A lone phenylalanine, flanked by isoleucines and glutamates, is the only aromatic residue at the site explored here. It belongs to the target, a co-chaperone DjlA N-terminal domain-containing protein from Cytophagales.

Target sequence: MLFSRFFNKAEKKKEATRSYIKGLLSVASADSHLSYSELKFVYKTAREYDFPVEELKELIKDRKNQHFDYSEEFKFEHLKGIIAMASADGKISIKEVAYIKKLAVQMGYKSNIVEEIFEEFINKDSELVLI

Starting binder, a minibinder of 88 residues: SLVEMLQKLMKQMEEAAKQPPTEENKDKILVIKLSQLRIINALKKDPEKVKKNRKALEELLERIKKIREKHPSKHFERLEQAYINLLN

Modelled complex:
């Protein structure tokens, strides 16, 4: 029983990470081409979450055939990460914004939360550089 | 240059403000606003560049002010305030 609960928690966390990476890849695929900054973000994310590189490569290969899903427990953290990726190269895509708004609504958020999170990242980048 | 990028984005904003408020056009206005805010924040780090380009930046402030007066919205108010703060 206790051993089974640890495996279930680790498996649930890995599945949440898989859903997050699928979300990142789906937004990056909105303009049909993975940019270098987006790919770098995805690999960094996999490393930070201890997600296996071989499984990541399969997700990247099959990214256009993935079903959208999300972790109810971690959905806000993941939405913020998706927006952080979209902001990473200093260019903000209309197609990505539109798609992120759709994801946010599917997650149960009002679409205006995307604007608030984008502005938060822009303001934090300015404060960090100034200091 | 960052100021030339702002001038380009302001032209795009002026054109977008004339269009019907479709969901696509609302997203376009949001992206143009966010792109300008990022550049304004970068210019804040370089007071000499702001000083050197003050006249061009004051013209950009007047352009967004005219957009806001003709097409009131929170996006244009926010952007106008960002230009005011930059030029302070």
């Amino acid at each position: 029983m206790l051993f089974s609960r640890f495996f279930n928690k680790a498996e649930k966390k890995k599945e949440a990470t898989r859903s997050y990476i699928k979300g990142l890849l789906s937004v990056a695929s909105a303009d049909s081409h993975l940019s270098y900054s987006e790919l770098k973000f995805v690999y960094k994310t996999a490393r930070e979450y201890d997600f296996p590189v071989e499984e990541l490569k399969e997700l990247i290969k099959d990214r256009k055939n993935q079903h959208f899903d999300y972790s109810e427990e971690f959905k806000f953290e993941h939405l913020k990460g998706i927006i952080a990726m979209a902001s990473a190269d200093g260019k903000i895509s209309i197609k990505e914004v539109a798609y992120i708004k759709k994801l946010a609504v599917q997650m149960g958020y009002k679409s205006n939360i995307v604007e608030e999170i984008f502005e938060e990242f822009i303001n934090k980048d300015s404060e960090l550089v100034l200091i | 240059s960052l100021v030339e990028m702002l001038q380009k984005l302001m032209k795009q904003m002026e054109e977008a403000a004339k269009q019907p408020p479709t969901e696509e056009n609302k997203d376009k206005i949001l992206v143009i606003k966010l792109s300008q805010l990022r550049i304004i924040n970068a210019l804040k780090k370089d007071p000499e560049k702001v000083k050197k380009n003050r006249k061009a930046l004051e013209e950009l402030l007047e352009r967004i002010k005219k957009i806001r007066e003709k097409h009131p919205s929170k996006h244009f108010e926010r952007l106008e305030q960002a230009y005011i703060n930059l030029l302070n």

All structures and effects on binding here are computed rather than measured, so they may be mistaken.

The binder meets the target mainly through its helix 2. In the middle, binder L34 rests against that phenylalanine, F118, and against target I92 and I122. Binder V31 covers target I92, I94 and V97, while binder K28 leans on I94 and L30 on E115. Salt bridges surround this patch, linking binder D27 to target K101, R38 to D125, and both K33 and R78 to E119. Throughout, the binder residues discussed are numbered below 80 and the target residues above it.

Each round changes the parent sequence, meaning the best design so far, and is judged against it.

Round 1. What happens when K33H and R38L replace two positive side chains on helix 2?

Result: The modelled interaction gets weaker. H33 makes a hydrogen bond to target E119 where lysine makes a salt bridge. L38 lies against G90 and I122 but cannot pair with D125, and binder K28 loses touch with I94. Removing positive charge opposite acidic residues is a plausible cost, though the two changes cannot be separated. Neither is kept.

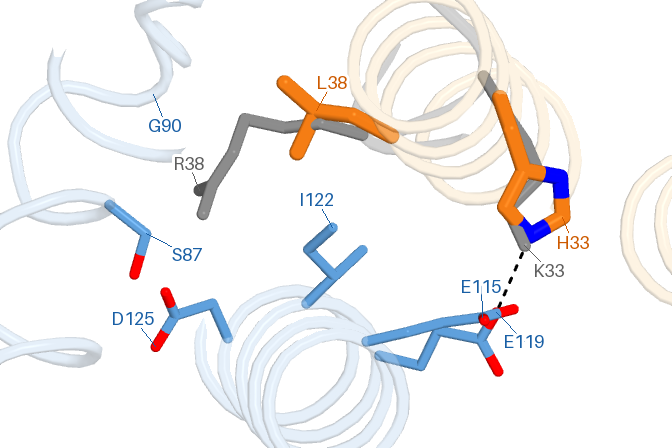
R38L and K33H near target G90, E119, I122 and D125, with old side chains gray, new ones orange and target residues blue. Dashes in these pictures mark polar contacts in a single prediction; some don't hold up in repeat predictions, and the text doesn't count them.

Round 2. How does the binder fare with D27M and V31N, toward the start of the same helix?

Result: The modelled interaction becomes much weaker, and the pair is dropped. The variant has no reliable placement on the target, so only the old contacts offer clues. Methionine cannot replace the salt bridge from D27 to target K101, and asparagine brings a polar amide to the hydrophobic cluster of I92, I94 and V97. Either could be responsible.

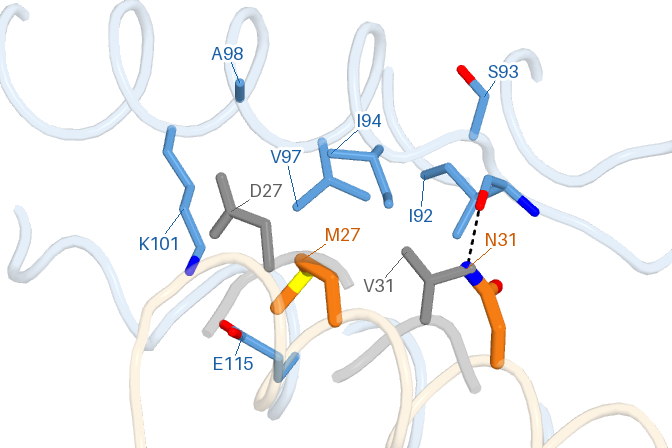
D27M and V31N beside target I92, I94, V97, A98 and K101.

Round 3. Binder L30 lies against target E115. What does L30E do?

Result: It weakens the modelled interaction and leaves the binding geometry uncertain. The change puts a negative charge next to a target glutamate and removes hydrophobic surface, so repulsion and poorer packing are both likely explanations. Leucine stays.

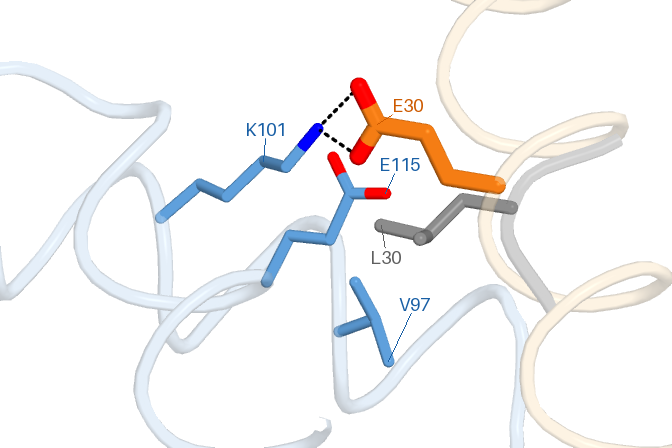
L30E with target V97, K101 and E115.

Round 4. What about N41Q on helix 2 and R78K on helix 4, each within its own chemical family?

Result: The modelled interaction is about as strong as before, and the parent sequence stands. K78 preserves the salt bridge to target E119. Q41 trades a hydrogen bond to the backbone of I122 for one to N123, while resting on I122. Nearby, binder R38 lets go of D125 and bonds to the backbone of G90. These exchanges appear to balance out.

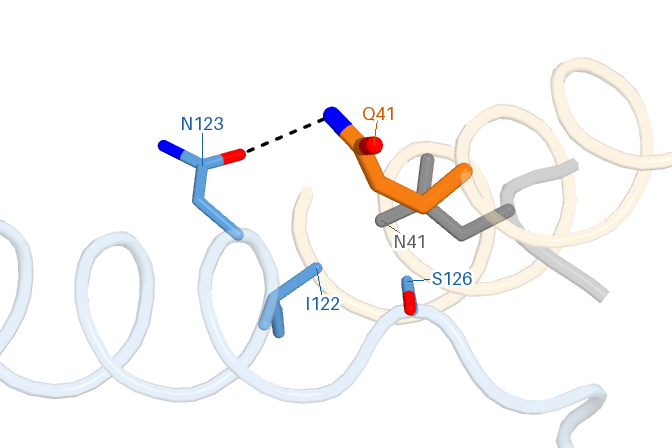
N41Q beside target I122, N123 and S126.

Round 5. Suppose L30E comes together with K45Y, farther along helix 2?

Result: The predicted interaction is far weaker, and both changes are discarded. K45 only grazes target V129 in the parent sequence, and the variant cannot be placed well enough to say what tyrosine does. The glutamate presumably carries the same penalty as in round 3, but the contacts do not explain the larger drop.

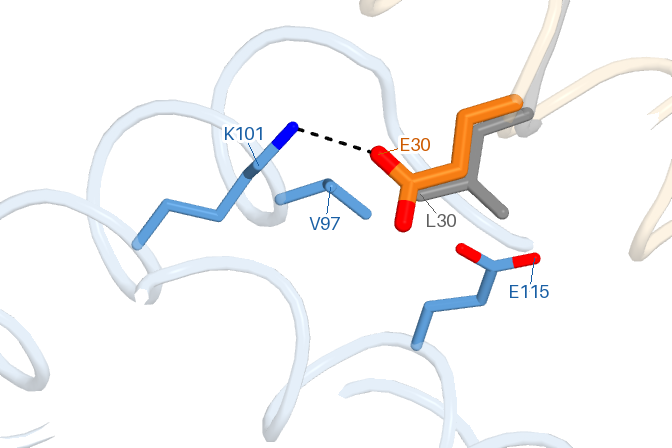
L30E shown against target V97, K101 and E115.

Round 6. What follows from two aromatic changes, K33Y on helix 2 and H75F on helix 4?

Result: The modelled interaction gets much stronger, and this variant becomes the parent sequence. Y33 gives up the salt bridge to target E119 but both lies against that residue and hydrogen-bonds to it. F75 settles onto E115, which histidine hardly reaches. Binder D27 also gains contact with V97, L37 with I122, and N41 a hydrogen bond to N123.

A glutamate has a short hydrocarbon stem beneath its charge, and broad rings may suit this face by covering those stems. The gain belongs to the pair, since neither change is made alone.

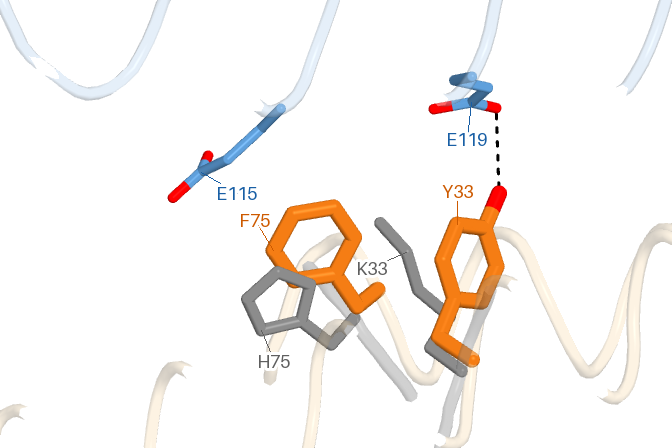
K33Y and H75F beside target E115 and E119.

Round 7. How does this parent sequence respond to L37F and N41K, a helical turn apart?

Result: A much weaker modelled interaction rules the pair out. F37 touches target I122 and N123, where leucine touches E119 and I122. K41 rests on I122, without asparagine's hydrogen bond to N123 or its contact with S126. Binder D27 and L34 lose some packing too, which suggests that the larger side chains disturb how the helix sits.

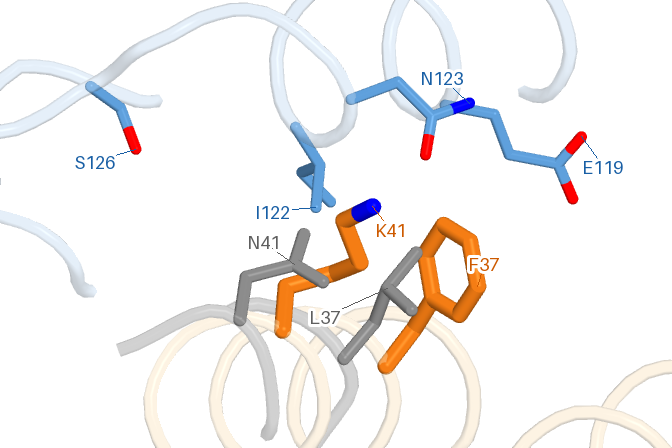
L37F and N41K with target E119, I122, N123 and S126.

Round 8. What is the effect of K26N, which removes a charge from helix 2?

Result: Predicted binding is essentially unchanged, and K26 is retained. Neither lysine nor asparagine makes a lasting contact with the target here, which probably explains the indifference. Neighbouring D27 loses its contact with target V97 at no evident cost.

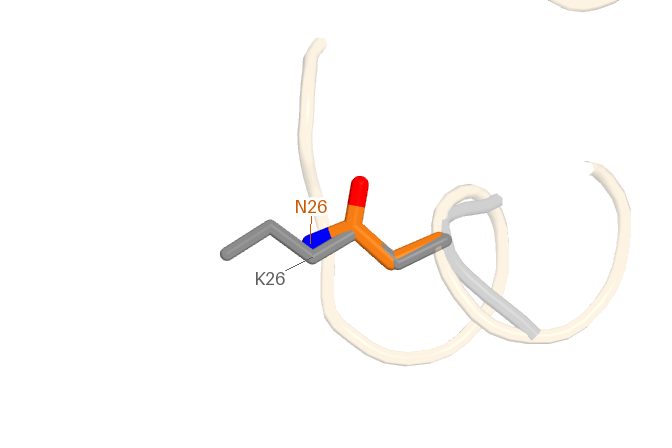
K26N, with no target residue close enough to be drawn.

Round 9. What if S35A on helix 2 accompanies F75H, a return to histidine on helix 4?

Result: The modelled interaction weakens, so S35 and F75 remain. Position 35 has no consistent target contact in either form. H75 still lies on target E115 and even hydrogen-bonds to it, but binder L34 loses contact with E119 and R78 loses a salt bridge to E116. This hints that phenylalanine seats helix 4 better, although S35A could contribute. An added hydrogen bond does not guarantee a gain.

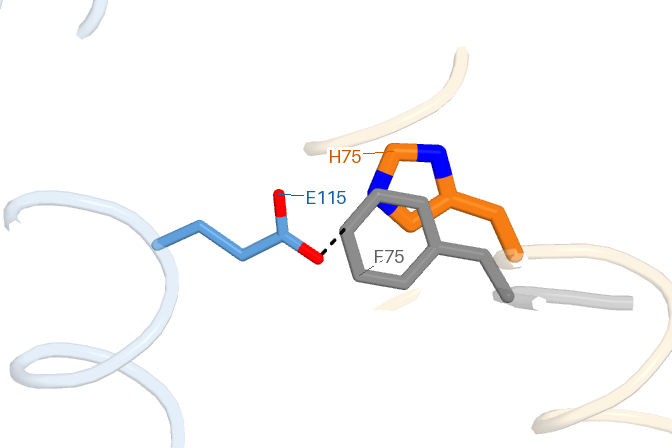
F75H beside target E115.

Round 10. Where do K28L and L30A, both on helix 2, take the design?

Result: The modelled interaction gets far weaker, and neither change is carried forward. L28 still meets target I94 and A30 still meets E115, but the binder shifts on the target. Its D27 no longer nestles against V97 and K101, and R78 parts from E116. Alanine may be too small to hold the helix in position, though the change at 28 may share the blame.

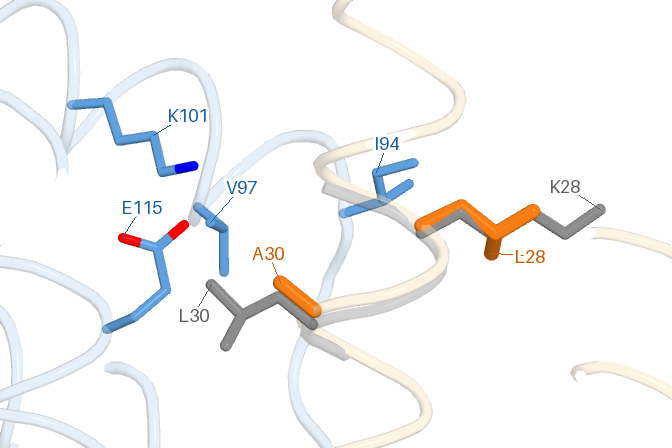
L30A and K28L near target I94, V97, K101 and E115.

Round 11. What comes of L61A, which trims a leucine on helix 3?

Result: The modelled interaction holds about steady, and the parent sequence is left as it is. Neither residue engages the target in a sustained way, so there is probably little at the interface to lose or gain.

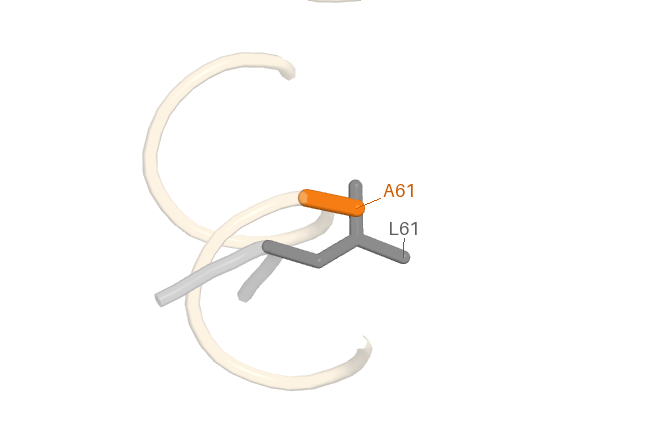
L61A, with no target residue within drawing range.

Round 12. How does L30E play out alongside R38I?

Result: Binding is predicted to be much weaker, with no dependable arrangement of the complex, and the pair is rejected. In the current parent sequence, R38 hydrogen-bonds to the backbone of target S87 and lies along G90 and I122. An isoleucine side chain cannot make that bond, a loss that may compound the charge mismatch at position 30.

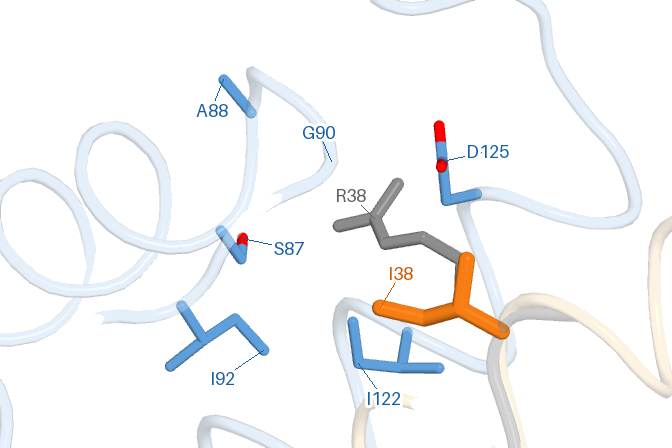
R38I, laid onto the parent sequence's pose, near target S87, G90, I122 and D125.

Round 13. Leucine and isoleucine contain the same atoms. What does L34I do?

Result: It makes the modelled interaction much weaker, so L34 stays. Leucine touches target I92, F118 and E119, whereas isoleucine touches F118 and I122. Binder D27 picks up A98, but N41 loses its hydrogen bond to N123 and R78 its salt bridge to E116. Isoleucine branches closer to the backbone, so this central position seems to need leucine's shape as well as its hydrophobicity.

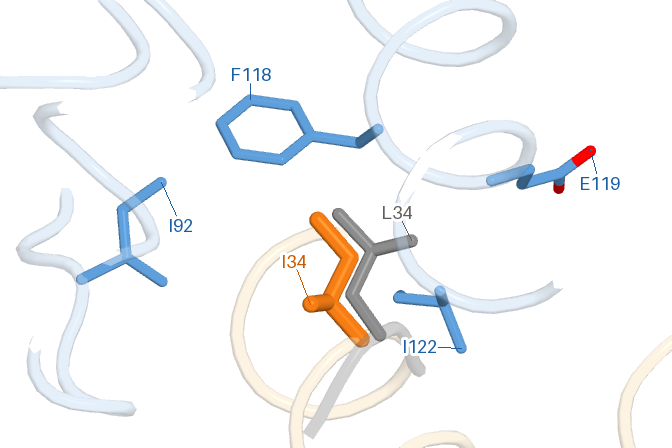
L34I among target I92, F118, E119 and I122.

Round 14. What happens with R38V on its own?

Result: The modelled interaction weakens sharply, and arginine is kept. Valine retains contact with target I122 but reaches neither G90 nor the backbone of S87. Binder D27 and L34 lose packing as well. Arginine's long stem and hydrogen-bonding tip seem to be what this spot needs, a reading that also fits the leucine and isoleucine variants.

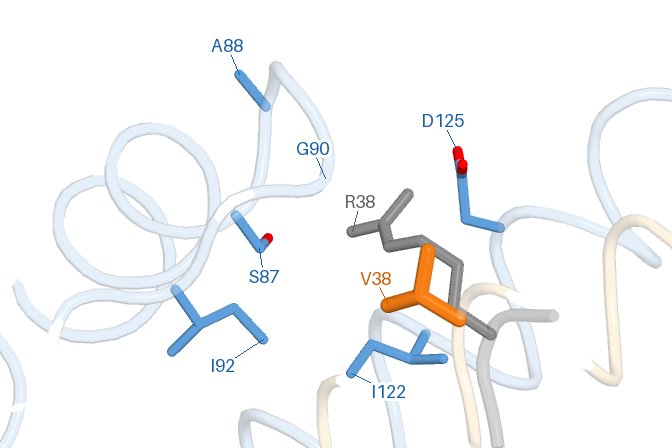
R38V with target S87, G90, I92, I122 and D125.

Round 15. What do a ring and an acid, R38F and N41D, bring to this part of helix 2?

Result: They give a far weaker modelled interaction and are set aside. The complex is too uncertain for new contacts to be read. Phenylalanine lacks arginine's means of bonding to target S87. Aspartate loses the amide with which N41 bonds to N123, and adds negative charge toward an acidic surface. Both could matter.

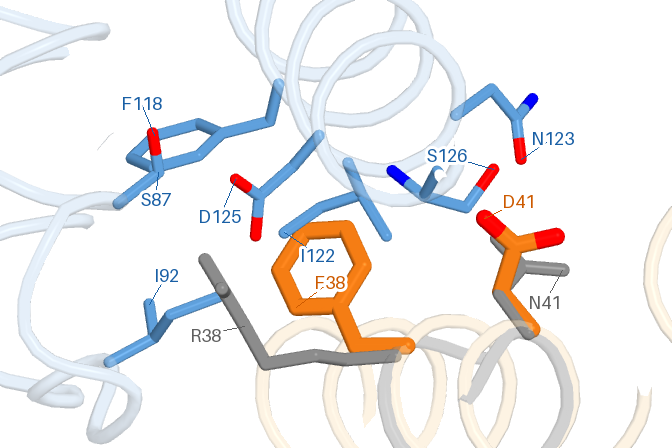
R38F and N41D, laid onto the parent sequence's pose, near target S87, I122, N123, D125 and S126.

Round 16. How about L30V on helix 2 together with K74Y on helix 4?

Result: The modelled interaction gets weaker, and the parent sequence carries on. V30 still touches target E115, while position 74 swaps a glancing contact with E116 for one with E119. As in round 10, binder D27 loses its packing against V97 and K101, and R78 its salt bridge to E116. The shared pattern points to the smaller side chain at 30, though neither round isolates it.

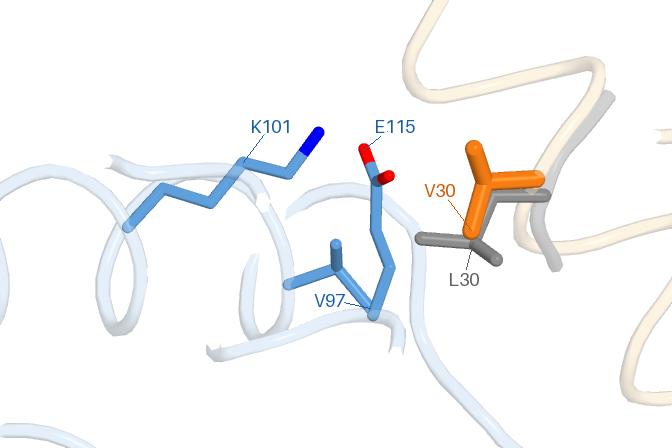
L30V beside target V97, K101 and E115.

Round 17. What does L30F, made alone, do at that position?

Result: The modelled interaction gets stronger, and F30 joins the parent sequence. The ring keeps leucine's contact with target E115 and also reaches V97 and F118, spanning two target helices. This extra hydrophobic packing probably outweighs a new drawback, the approach of binder D27 to the like-charged E115.

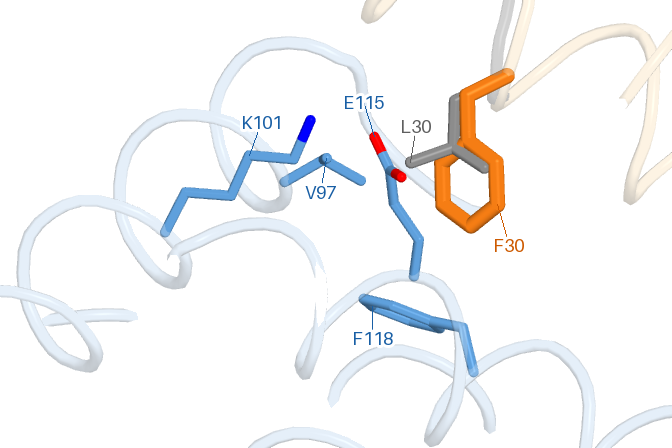
L30F with target V97, K101, E115 and F118.

Round 18. What if F30L restores leucine while N41V replaces the amide at 41?

Result: The modelled interaction is much weaker, and neither change is adopted. L30 keeps E115 but loses target V97 and F118. V41 merely brushes I122 and N123, without the hydrogen bond to N123 or the contact with S126. Undoing round 17 accounts for some of the decline, and its size suggests that losing asparagine adds to it.

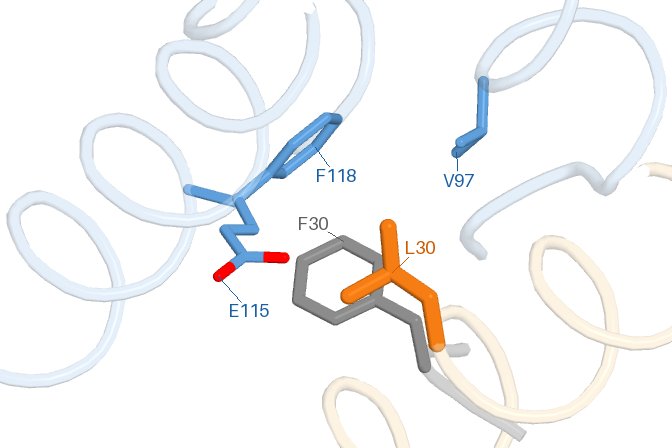
F30L near target V97, E115 and F118.

The best design is the one from round 17. It carries K33Y, H75F and L30F, its interface is predicted with confidence, and its modelled interaction is much stronger than that of the starting binder.

Final sequence: SLVEMLQKLMKQMEEAAKQPPTEENKDKIFVIYLSQLRIINALKKDPEKVKKNRKALEELLERIKKIREKHPSKFFERLEQAYINLLN

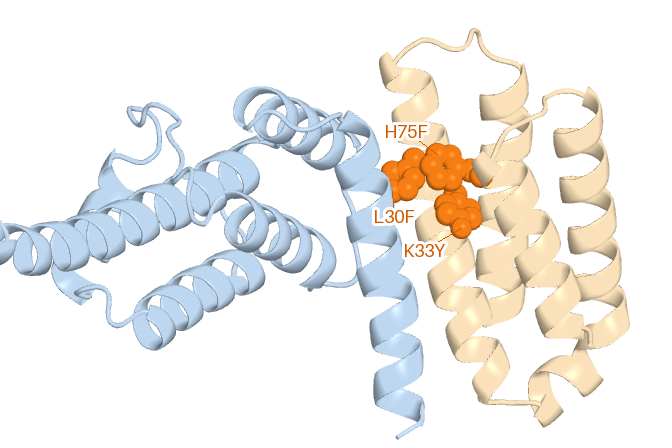
The whole final complex, with the target pale blue, the binder pale orange and the side chains changed by L30F, K33Y and H75F as orange spheres.

Against this target, the predictions favor a helix 2 with a closely fitted hydrophobic centre: phenylalanine at 30 to reach target V97 and F118, valine at 31 against I92 and I94, and leucine at 34 and 37 over F118, E119 and I122. They favor tyrosine at 33 and phenylalanine at 75, taken together, for covering target E119 and E115.

Around that centre, they favor polar groups with matching partners. Binder R38 reaches the backbone of target S87, an amide at 41 bonds to N123, D27 pairs with K101, and positive side chains at 74 and 78 face E115, E116 and E119.

The predictions argue most directly against an acid at 30, isoleucine at 34 and valine at 38. Paired changes also caution against smaller residues at 30, a polar residue at 31, a ring at 37, other hydrophobic residues at 38, and loss of the acid at 27 or the amide at 41. The changes tried at 26 and 61, which lack steady target contacts, make little predicted difference.